Substitutions in an antibody against a carboxymuconolactone decarboxylase-like protein

The starting design is an antibody Fv whose loops rest on a mostly helical face of a bacterial carboxymuconolactone decarboxylase-like domain-containing protein. All structures and outcomes here reflect computed predictions, not laboratory measurements.

Target: MDQDLFEKGLAQRKATLGAEYVEKNLAAADDFTRPFQETMTAWCWGFGWGDDVIDAKTRSMMNLAMIGALGKMTEWETHCRGAVTNGVSKEEIRAIIHVIGIYCGVPQALECFRVAKKVLAEADL

Starting design: VH: QVQLVQSGAEVKKPGSSVKVSCKASGGIARVDIISWVRQAPGQGLEYLGEVFLNTGNTNYNKKFKGRVTITADKSTSTAYMELSSLRSEDTAVYYCARTLYRSEISTFGLAYWGQGTMVTVSS VL: DVVMTQSPLSLPVTLGQPASISCRSSQSPPYKYLRNYLNWFQQRPGQSPRRLIYKTSNRDSGVPDRFSGSGSGTDFTLKISRVEAEDVGVYYCMQSDPFTYTFGQGTKLEIK

Modelled complex:
Amino acid sequence: MDQDLFEKGLAQRKATLGAEYVEKNLAAADDFTRPFQETMTAWCWGFGWGDDVIDAKTRSMMNLAMIGALGKMTEWETHCRGAVTNGVSKEEIRAIIHVIGIYCGVPQALECFRVAKKVLAEADL
Amino acid sequence: QVQLVQSGAEVKKPGSSVKVSCKASGGIARVDIISWVRQAPGQGLEYLGEVFLNTGNTNYNKKFKGRVTITADKSTSTAYMELSSLRSEDTAVYYCARTLYRSEISTFGLAYWGQGTMVTVSS
Amino acid sequence: DVVMTQSPLSLPVTLGQPASISCRSSQSPPYKYLRNYLNWFQQRPGQSPRRLIYKTSNRDSGVPDRFSGSGSGTDFTLKISRVEAEDVGVYYCMQSDPFTYTFGQGTKLEIK
Repeated sequence: MDQDLFEKGLAQRKATLGAEYVEKNLAAADDFTRPFQETMTAWCWGFGWGDDVIDAKTRSMMNLAMIGALGKMTEWETHCRGAVTNGVSKEEIRAIIHVIGIYCGVPQALECFRVAKKVLAEADL
Repeated sequence: QVQLVQSGAEVKKPGSSVKVSCKASGGIARVDIISWVRQAPGQGLEYLGEVFLNTGNTNYNKKFKGRVTITADKSTSTAYMELSSLRSEDTAVYYCARTLYRSEISTFGLAYWGQGTMVTVSS
Repeated sequence: DVVMTQSPLSLPVTLGQPASISCRSSQSPPYKYLRNYLNWFQQRPGQSPRRLIYKTSNRDSGVPDRFSGSGSGTDFTLKISRVEAEDVGVYYCMQSDPFTYTFGQGTKLEIK
């Protein structure tokens, strides 16, 4: 594991998801889970999010679609907050959920709307 | 070339608050962090917290829970640090420092420093 | 909480002679990829801190090669091979943990 890649990933993860959230995840790690947290931080956040070809806003939009398709609502909520932080608008979030509904089904879109309403209300949007 | 320019010296009474600014110029980075560090007269350096200029997310030293607020104005590349409920022991020089992360070049761990802002708390 | 302990706190040195400053961390970061993430700063009288060394042994641009850093785990050293008059000031180590920075108490280098 590249130490520089981990450090860049940690900084990007904190920038997008907030230091408090990231601290809780890293603090909850034990010897069973810490290697995955290290790898994910370096790979997902350093290698992936650290690449300038696709900007942070667009990456958030892509993540909302993919995580929404998988139905992983805890992670969807986290990334919905990150999307707002990265400048994804309320109207853009609605459009993404419409795409989820078209290709993944109405029940999944309804779950995404429920979570998005919560996140948007917290951000006064 | 990276430059950090801080606001001028402040004299404050106990119980009031102070807001110090730090304007960053030079350098463009996907992750751009302004950290705040203080130094009481004749003492060492103490980290207060930081803000990500591009997102506004913050991180605080837990020692200063509830007393420090750090904010950013992305349009002006300016960070602000506000310390409330001031005490005489808060008398210090307050520094901002910058960390820039780029895909091809990174500068880790407080590479660039502002000139410092003296805050004096006295009755 | 991490405590960084520097030794010595006061370091009088004859011009042209070597100097060595040690820095000890009370504990390494729990994430192994943040170990040896130790920086050294110089603060000349009346000036802001200046980073000299990052990640244990990497010199910043413009730092003379008479400055070197080494160490691992919890024990780190800054060396100046031949002290010059311009090296007067206070030297700080700093450990980078995931969510905070911890400075040593400083070592004042003086020319005797």

HC and LC mark the binder's heavy and light chains, and unmarked residues are the target's. Numbering runs sequentially along each chain, without an antibody scheme. The first LC loop covers Phe6 and Glu38, the second HC loop meets Lys14 and Ala15, and HC Arg30 forms a salt bridge with Asp52. Each mutant is made from, and compared with, the best so far, called the working design.

1. Q: HC Thr55 hydrogen-bonds to the Ala15 backbone and touches Thr85, while HC Phe108 lies against Asp4 and Glu7. What do asparagine in place of HC Thr55 and methionine in place of HC Phe108 do to affinity? A: They lower predicted affinity sharply. No reliable pose emerges, so contacts cannot explain the loss.

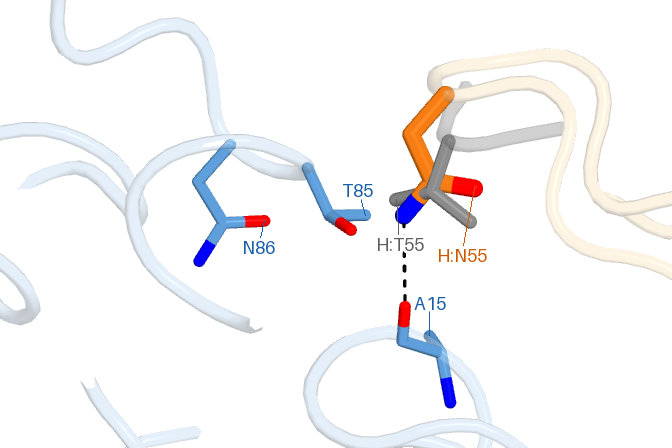
Asparagine in place of HC Thr55 is shown by Ala15 and Thr85, with the old side chain gray, the new orange and target residues blue. These views use one predicted model apiece and draw its polar contacts as dashes; the text goes by what most predictions agree on, which may be fewer bonds.

2. Q: Is tyrosine in place of HC Thr55, the partner of Ala15 and Thr85, likely to hurt the interaction? A: Yes, it is predicted to. Tyrosine keeps both neighbors and reaches Gln12 and Asn86, but loses the Ala15 backbone bond. Threonine's short reach probably positions its hydroxyl better.

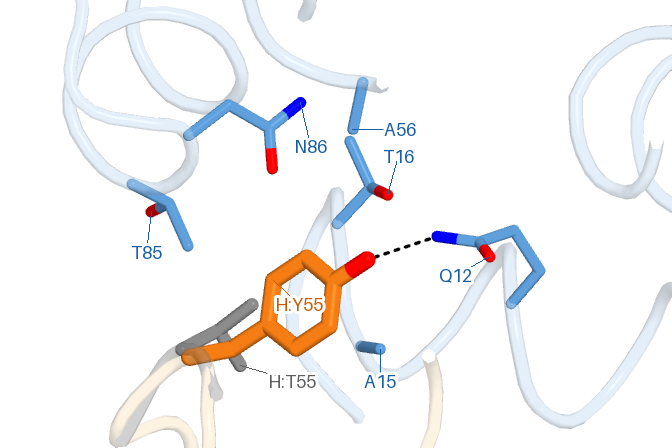
Tyrosine in place of HC Thr55 appears with Gln12, Ala15 and Thr85.

3. Q: LC Tyr33 touches Met1, Gln3, Phe6 and Glu38, and LC Tyr37 hydrogen-bonds to Glu7. Would leucine in place of LC Tyr33 and serine in place of LC Tyr37 be expected to raise or lower binding? A: Raise it, by prediction, and this becomes the working design. Leucine keeps similar packing, with its backbone bond moving from Gln3 to Glu38, while serine only grazes Gln3. Less bulk may let the loop settle, though neither substitution is tested alone.

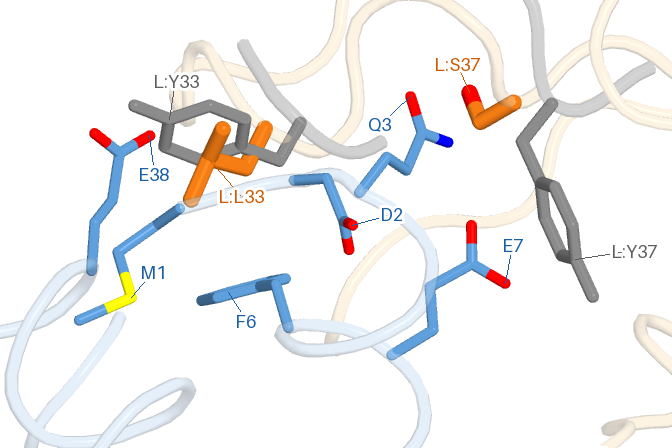
Leucine and serine in place of LC Tyr33 and Tyr37 appear with Gln3, Phe6 and Glu38.

4. Q: Does leucine in place of HC Thr55, which still bonds to Ala15 and touches Thr85, strengthen the binder's hold? A: No, modelled binding weakens. Leucine touches only Ala15, and HC Arg30 leaves Asp52 for other partners. The missing hydroxyl is a plausible cause.

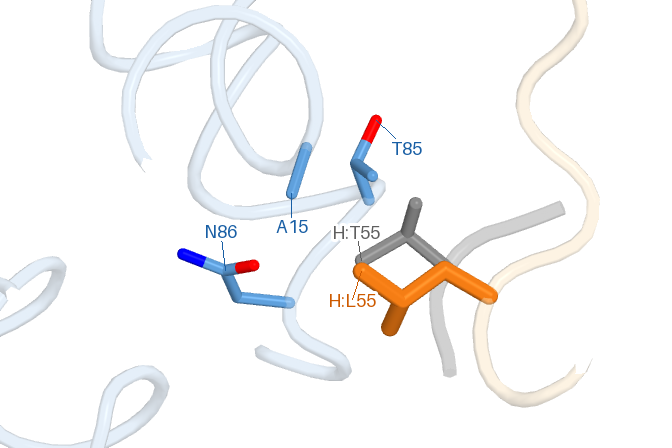
Leucine in place of HC Thr55 appears with Ala15 and Thr85.

5. Q: HC Phe52 rests on Ala11, Lys14 and Ala15, HC Thr58 grazes Ala19, and HC Ser106 grazes Lys8. Are leucine, valine and threonine in their respective places bad news for binding? A: Yes, predicted binding suffers greatly. The pose is too uncertain to show why.

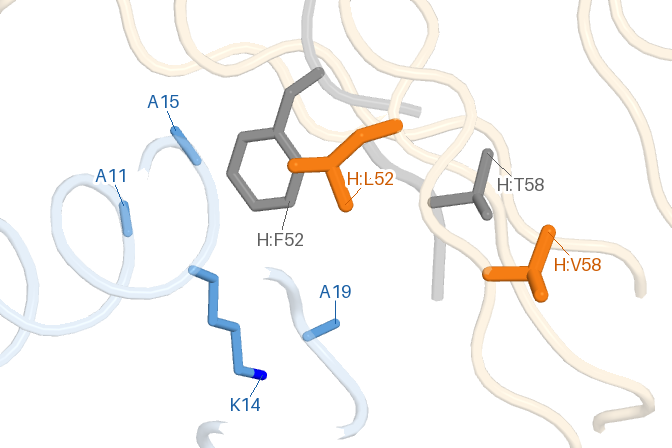
Leucine and valine in place of HC Phe52 and Thr58 appear with Lys14, Ala15 and Ala19.

6. Q: LC Tyr31 bonds to the Leu26 backbone and touches Arg34 and Glu38, while LC Leu34 meets Phe6 and Glu7. What do methionine in place of LC Tyr31 and valine in place of LC Leu34 do to affinity? A: Nothing meaningful; computed affinity holds steady, and the working design stays. Both new residues touch Phe6, and methionine keeps tyrosine's packing partners, perhaps offsetting the lost hydrogen bond.

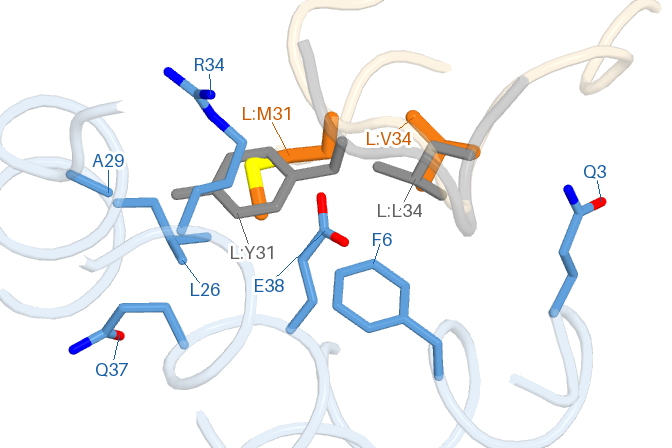
Methionine and valine in place of LC Tyr31 and Leu34 appear with Phe6, Leu26 and Arg34.

7. Q: HC Arg102 skims Lys8, LC Leu33 contacts Met1, Asp2, Phe6 and Glu38, and LC Leu34 meets Phe6 and Glu7. Are phenylalanine, tyrosine and isoleucine in their respective places likely to hurt the interaction? A: No, they are predicted to help, and all three enter the working design. Phenylalanine lies against Lys8, Gln12, Gly46 and Gly50, the restored tyrosine regains its backbone bond to Gln3, and isoleucine keeps Phe6. LC Phe99 also packs more widely. Broader packing may explain the gain, but the credit cannot be divided.

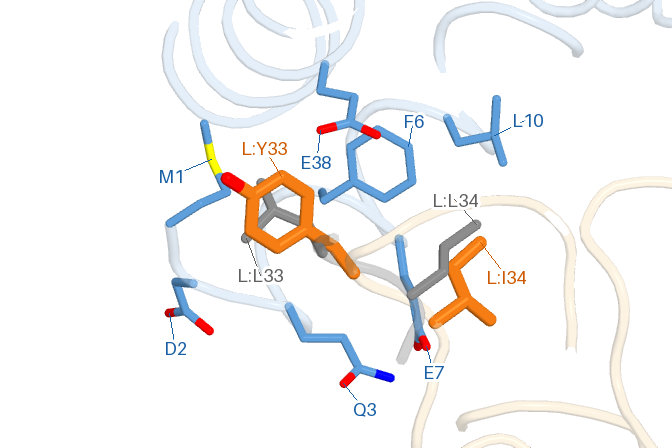
Tyrosine and isoleucine in place of LC Leu33 and Leu34 appear with Gln3, Phe6 and Glu38.

8. Q: HC Tyr101 lies along Lys8 and Ala11, and LC Ile34 touches Phe6. Would arginine in place of HC Tyr101 and leucine in place of LC Ile34 raise or lower binding? A: Lower it greatly, by prediction. Arginine forms a salt bridge with Glu7 but leaves Lys8, while leucine touches Phe6 and Glu7. Earlier working designs carry this leucine, so suspicion falls on trading a ring for a positive charge near Lys8.

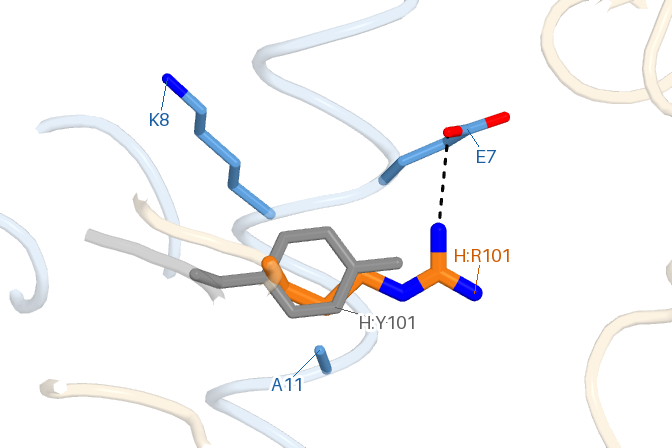
Arginine in place of HC Tyr101 appears with Glu7, Lys8 and Ala11.

9. Q: HC Phe52 covers Lys14 and Ala15, and LC Tyr31 touches Leu26. Do isoleucine in place of HC Phe52 and phenylalanine in place of LC Tyr31 strengthen the hold? A: No, modelled binding is far weaker. Both keep those partners, and phenylalanine adds Arg34 and Glu38, so local contacts do not explain the drop. Losses elsewhere, including the salt bridge from HC Lys65 to Glu20, may contribute.

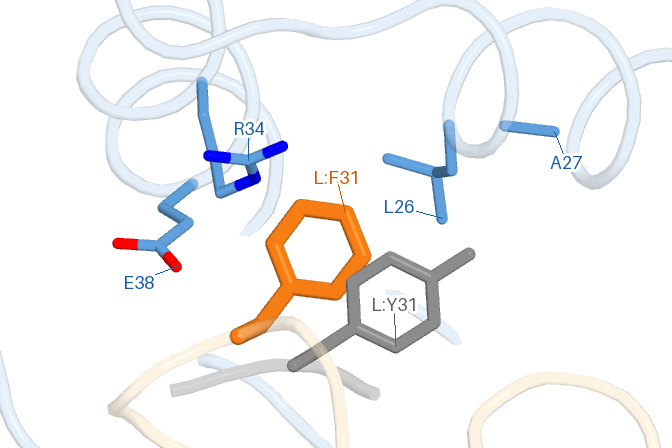
Phenylalanine in place of LC Tyr31 appears with Leu26, Arg34 and Glu38.

10. Q: LC Tyr31 touches Leu26, LC Ile34 touches Phe6, and LC Pro98 rests on Leu10 while its backbone bonds to Lys14. Are arginine, leucine and glutamate in their respective places bad news? A: Yes, predicted binding suffers. Arginine only brushes Arg34 and Glu38, the other two make no lasting contact, and LC Phe99 loses several partners. Lost nonpolar packing is the likely cost.

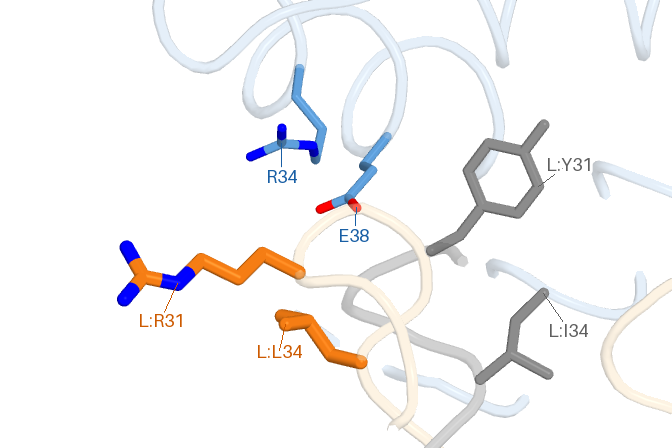
Arginine and leucine in place of LC Tyr31 and Ile34 appear with Arg34 and Glu38, the old binder overlaid on the new pose.

11. Q: HC Thr55 bonds to Ala15, HC Phe102 spans Lys8, Gln12, Gly46 and Gly50, and LC Arg35 skims Gln3. What do leucine in place of each HC residue and tyrosine in place of LC Arg35 do to affinity? A: They lower computed affinity sharply. Tyrosine's backbone bonds to Gln3, but HC Leu55 lacks the Ala15 bond and HC Leu102 merely grazes Gln12. HC Leu55 is unfavorable alone, so it probably explains part of the loss.

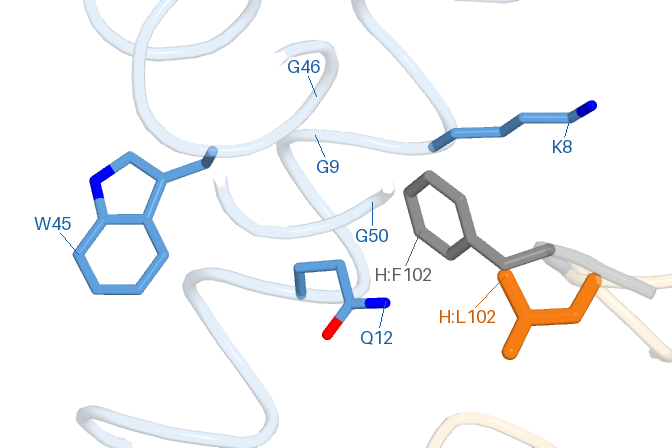
Leucine in place of HC Phe102 appears with Lys8, Gln12 and Gly46.

12. Q: HC Phe102 covers the patch around Lys8 and Gln12, and LC Pro98 meets Leu10 and Lys14. Are valine in place of HC Phe102 and alanine in place of LC Pro98 likely to hurt? A: Yes, the predicted interaction weakens. Valine scarcely reaches Lys8, and alanine keeps the Lys14 bond but loses Leu10. Both seem to give up packing without compensation.

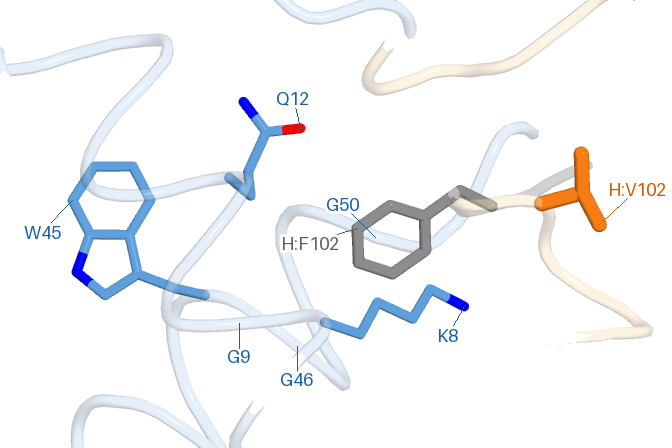
Valine in place of HC Phe102 appears with Lys8, Gln12 and Gly50.

13. Q: HC Phe108 touches Asp4, and LC Phe99 nestles among Lys14, Ala19, Val22, Glu23 and Leu26. Would glycine in place of HC Phe108 and tyrosine in place of LC Phe99 raise or lower binding? A: They are expected to lower it. Glycine makes no stable contact, and tyrosine meets only Glu23 and Ala27. Its hydroxyl may suit the original niche poorly, though removing the HC ring could matter as much.

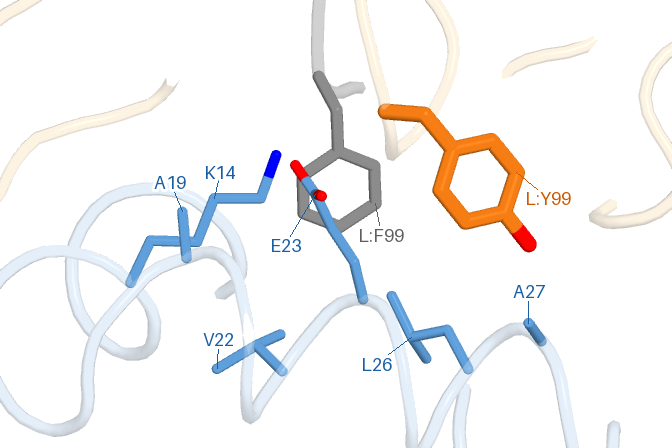
Tyrosine in place of LC Phe99 appears with Val22, Glu23 and Leu26.

14. Q: Does serine in place of HC Phe102, which lies against Lys8, Gln12, Gly46 and Gly50, strengthen the hold? A: Yes, modelled binding strengthens, and this becomes the working design. Serine's backbone bonds to Lys8, neighboring HC Ser103 gains a backbone bond to Asp52, and HC Asn57 regains its Lys14 bond. A small polar residue may let the loop form bonds that outweigh the ring's packing.

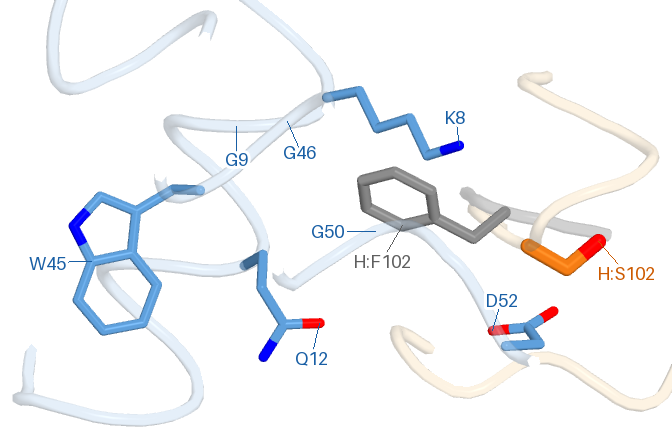
Serine in place of HC Phe102 appears with Lys8, Gln12 and Asp52.

15. Q: HC Arg30 pairs with Asp52 and bonds to the backbones of Trp49, Asp51 and Ile54. HC Phe52 covers Lys14 and Ala15, and HC Tyr101 covers Lys8 and Ala11. Are tyrosine, glutamate and aspartate in place of these three HC residues, respectively, bad news? A: Yes, predicted binding suffers greatly. No dependable pose shows why, though losing a salt bridge and charging two packing positions could each contribute.

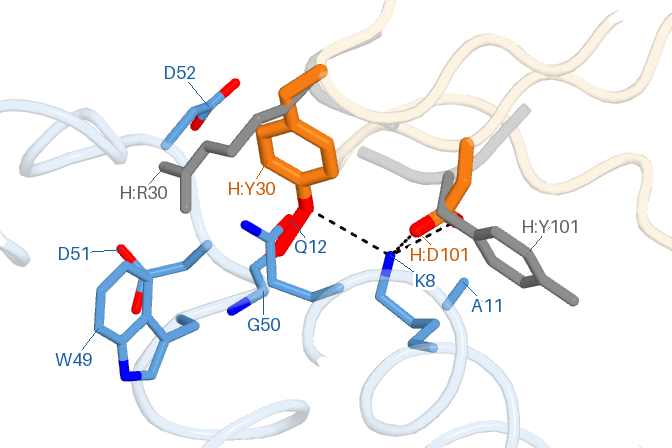
Tyrosine and aspartate in place of HC Arg30 and Tyr101 appear with Lys8, Ala11 and Asp52.

Mutant 14 is the best overall, with predicted binding far above that of the start. It carries serine in place of HC Arg102, isoleucine in place of LC Leu34 and serine in place of LC Tyr37.

Final design: VH: QVQLVQSGAEVKKPGSSVKVSCKASGGIARVDIISWVRQAPGQGLEYLGEVFLNTGNTNYNKKFKGRVTITADKSTSTAYMELSSLRSEDTAVYYCARTLYSSEISTFGLAYWGQGTMVTVSS VL: DVVMTQSPLSLPVTLGQPASISCRSSQSPPYKYIRNSLNWFQQRPGQSPRRLIYKTSNRDSGVPDRFSGSGSGTDFTLKISRVEAEDVGVYYCMQSDPFTYTFGQGTKLEIK

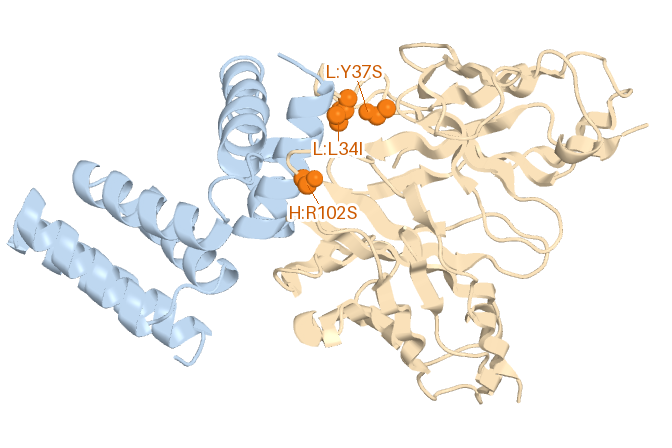
The final complex shows the target pale blue, the binder pale orange and side chains that differ from the start as orange spheres.

The predictions favor a binder that lays aromatic rings on the target's helices: HC Phe52 on Lys14 and Ala15, HC Tyr101 on Lys8 and Ala11, HC Phe108 on Asp4 and Glu7, and LC Phe99 by Val22 and Leu26. They also favor nonpolar packing from LC positions 31, 33 and 34 around Phe6, where several side chains serve, and from LC Pro98 on Leu10. This evidence comes from combined substitutions, whereas single ones support threonine at HC 55 and serine over phenylalanine at HC 102. In the final model, acidic target residues find partners in HC Arg30 and HC Ser103 for Asp52, and LC Lys55 and LC Ser37 for Glu7.

The predictions disfavor larger residues at HC 55 and, less certainly, aliphatic residues at HC 52 or 102 and charges at the packing positions, even when a new salt bridge forms.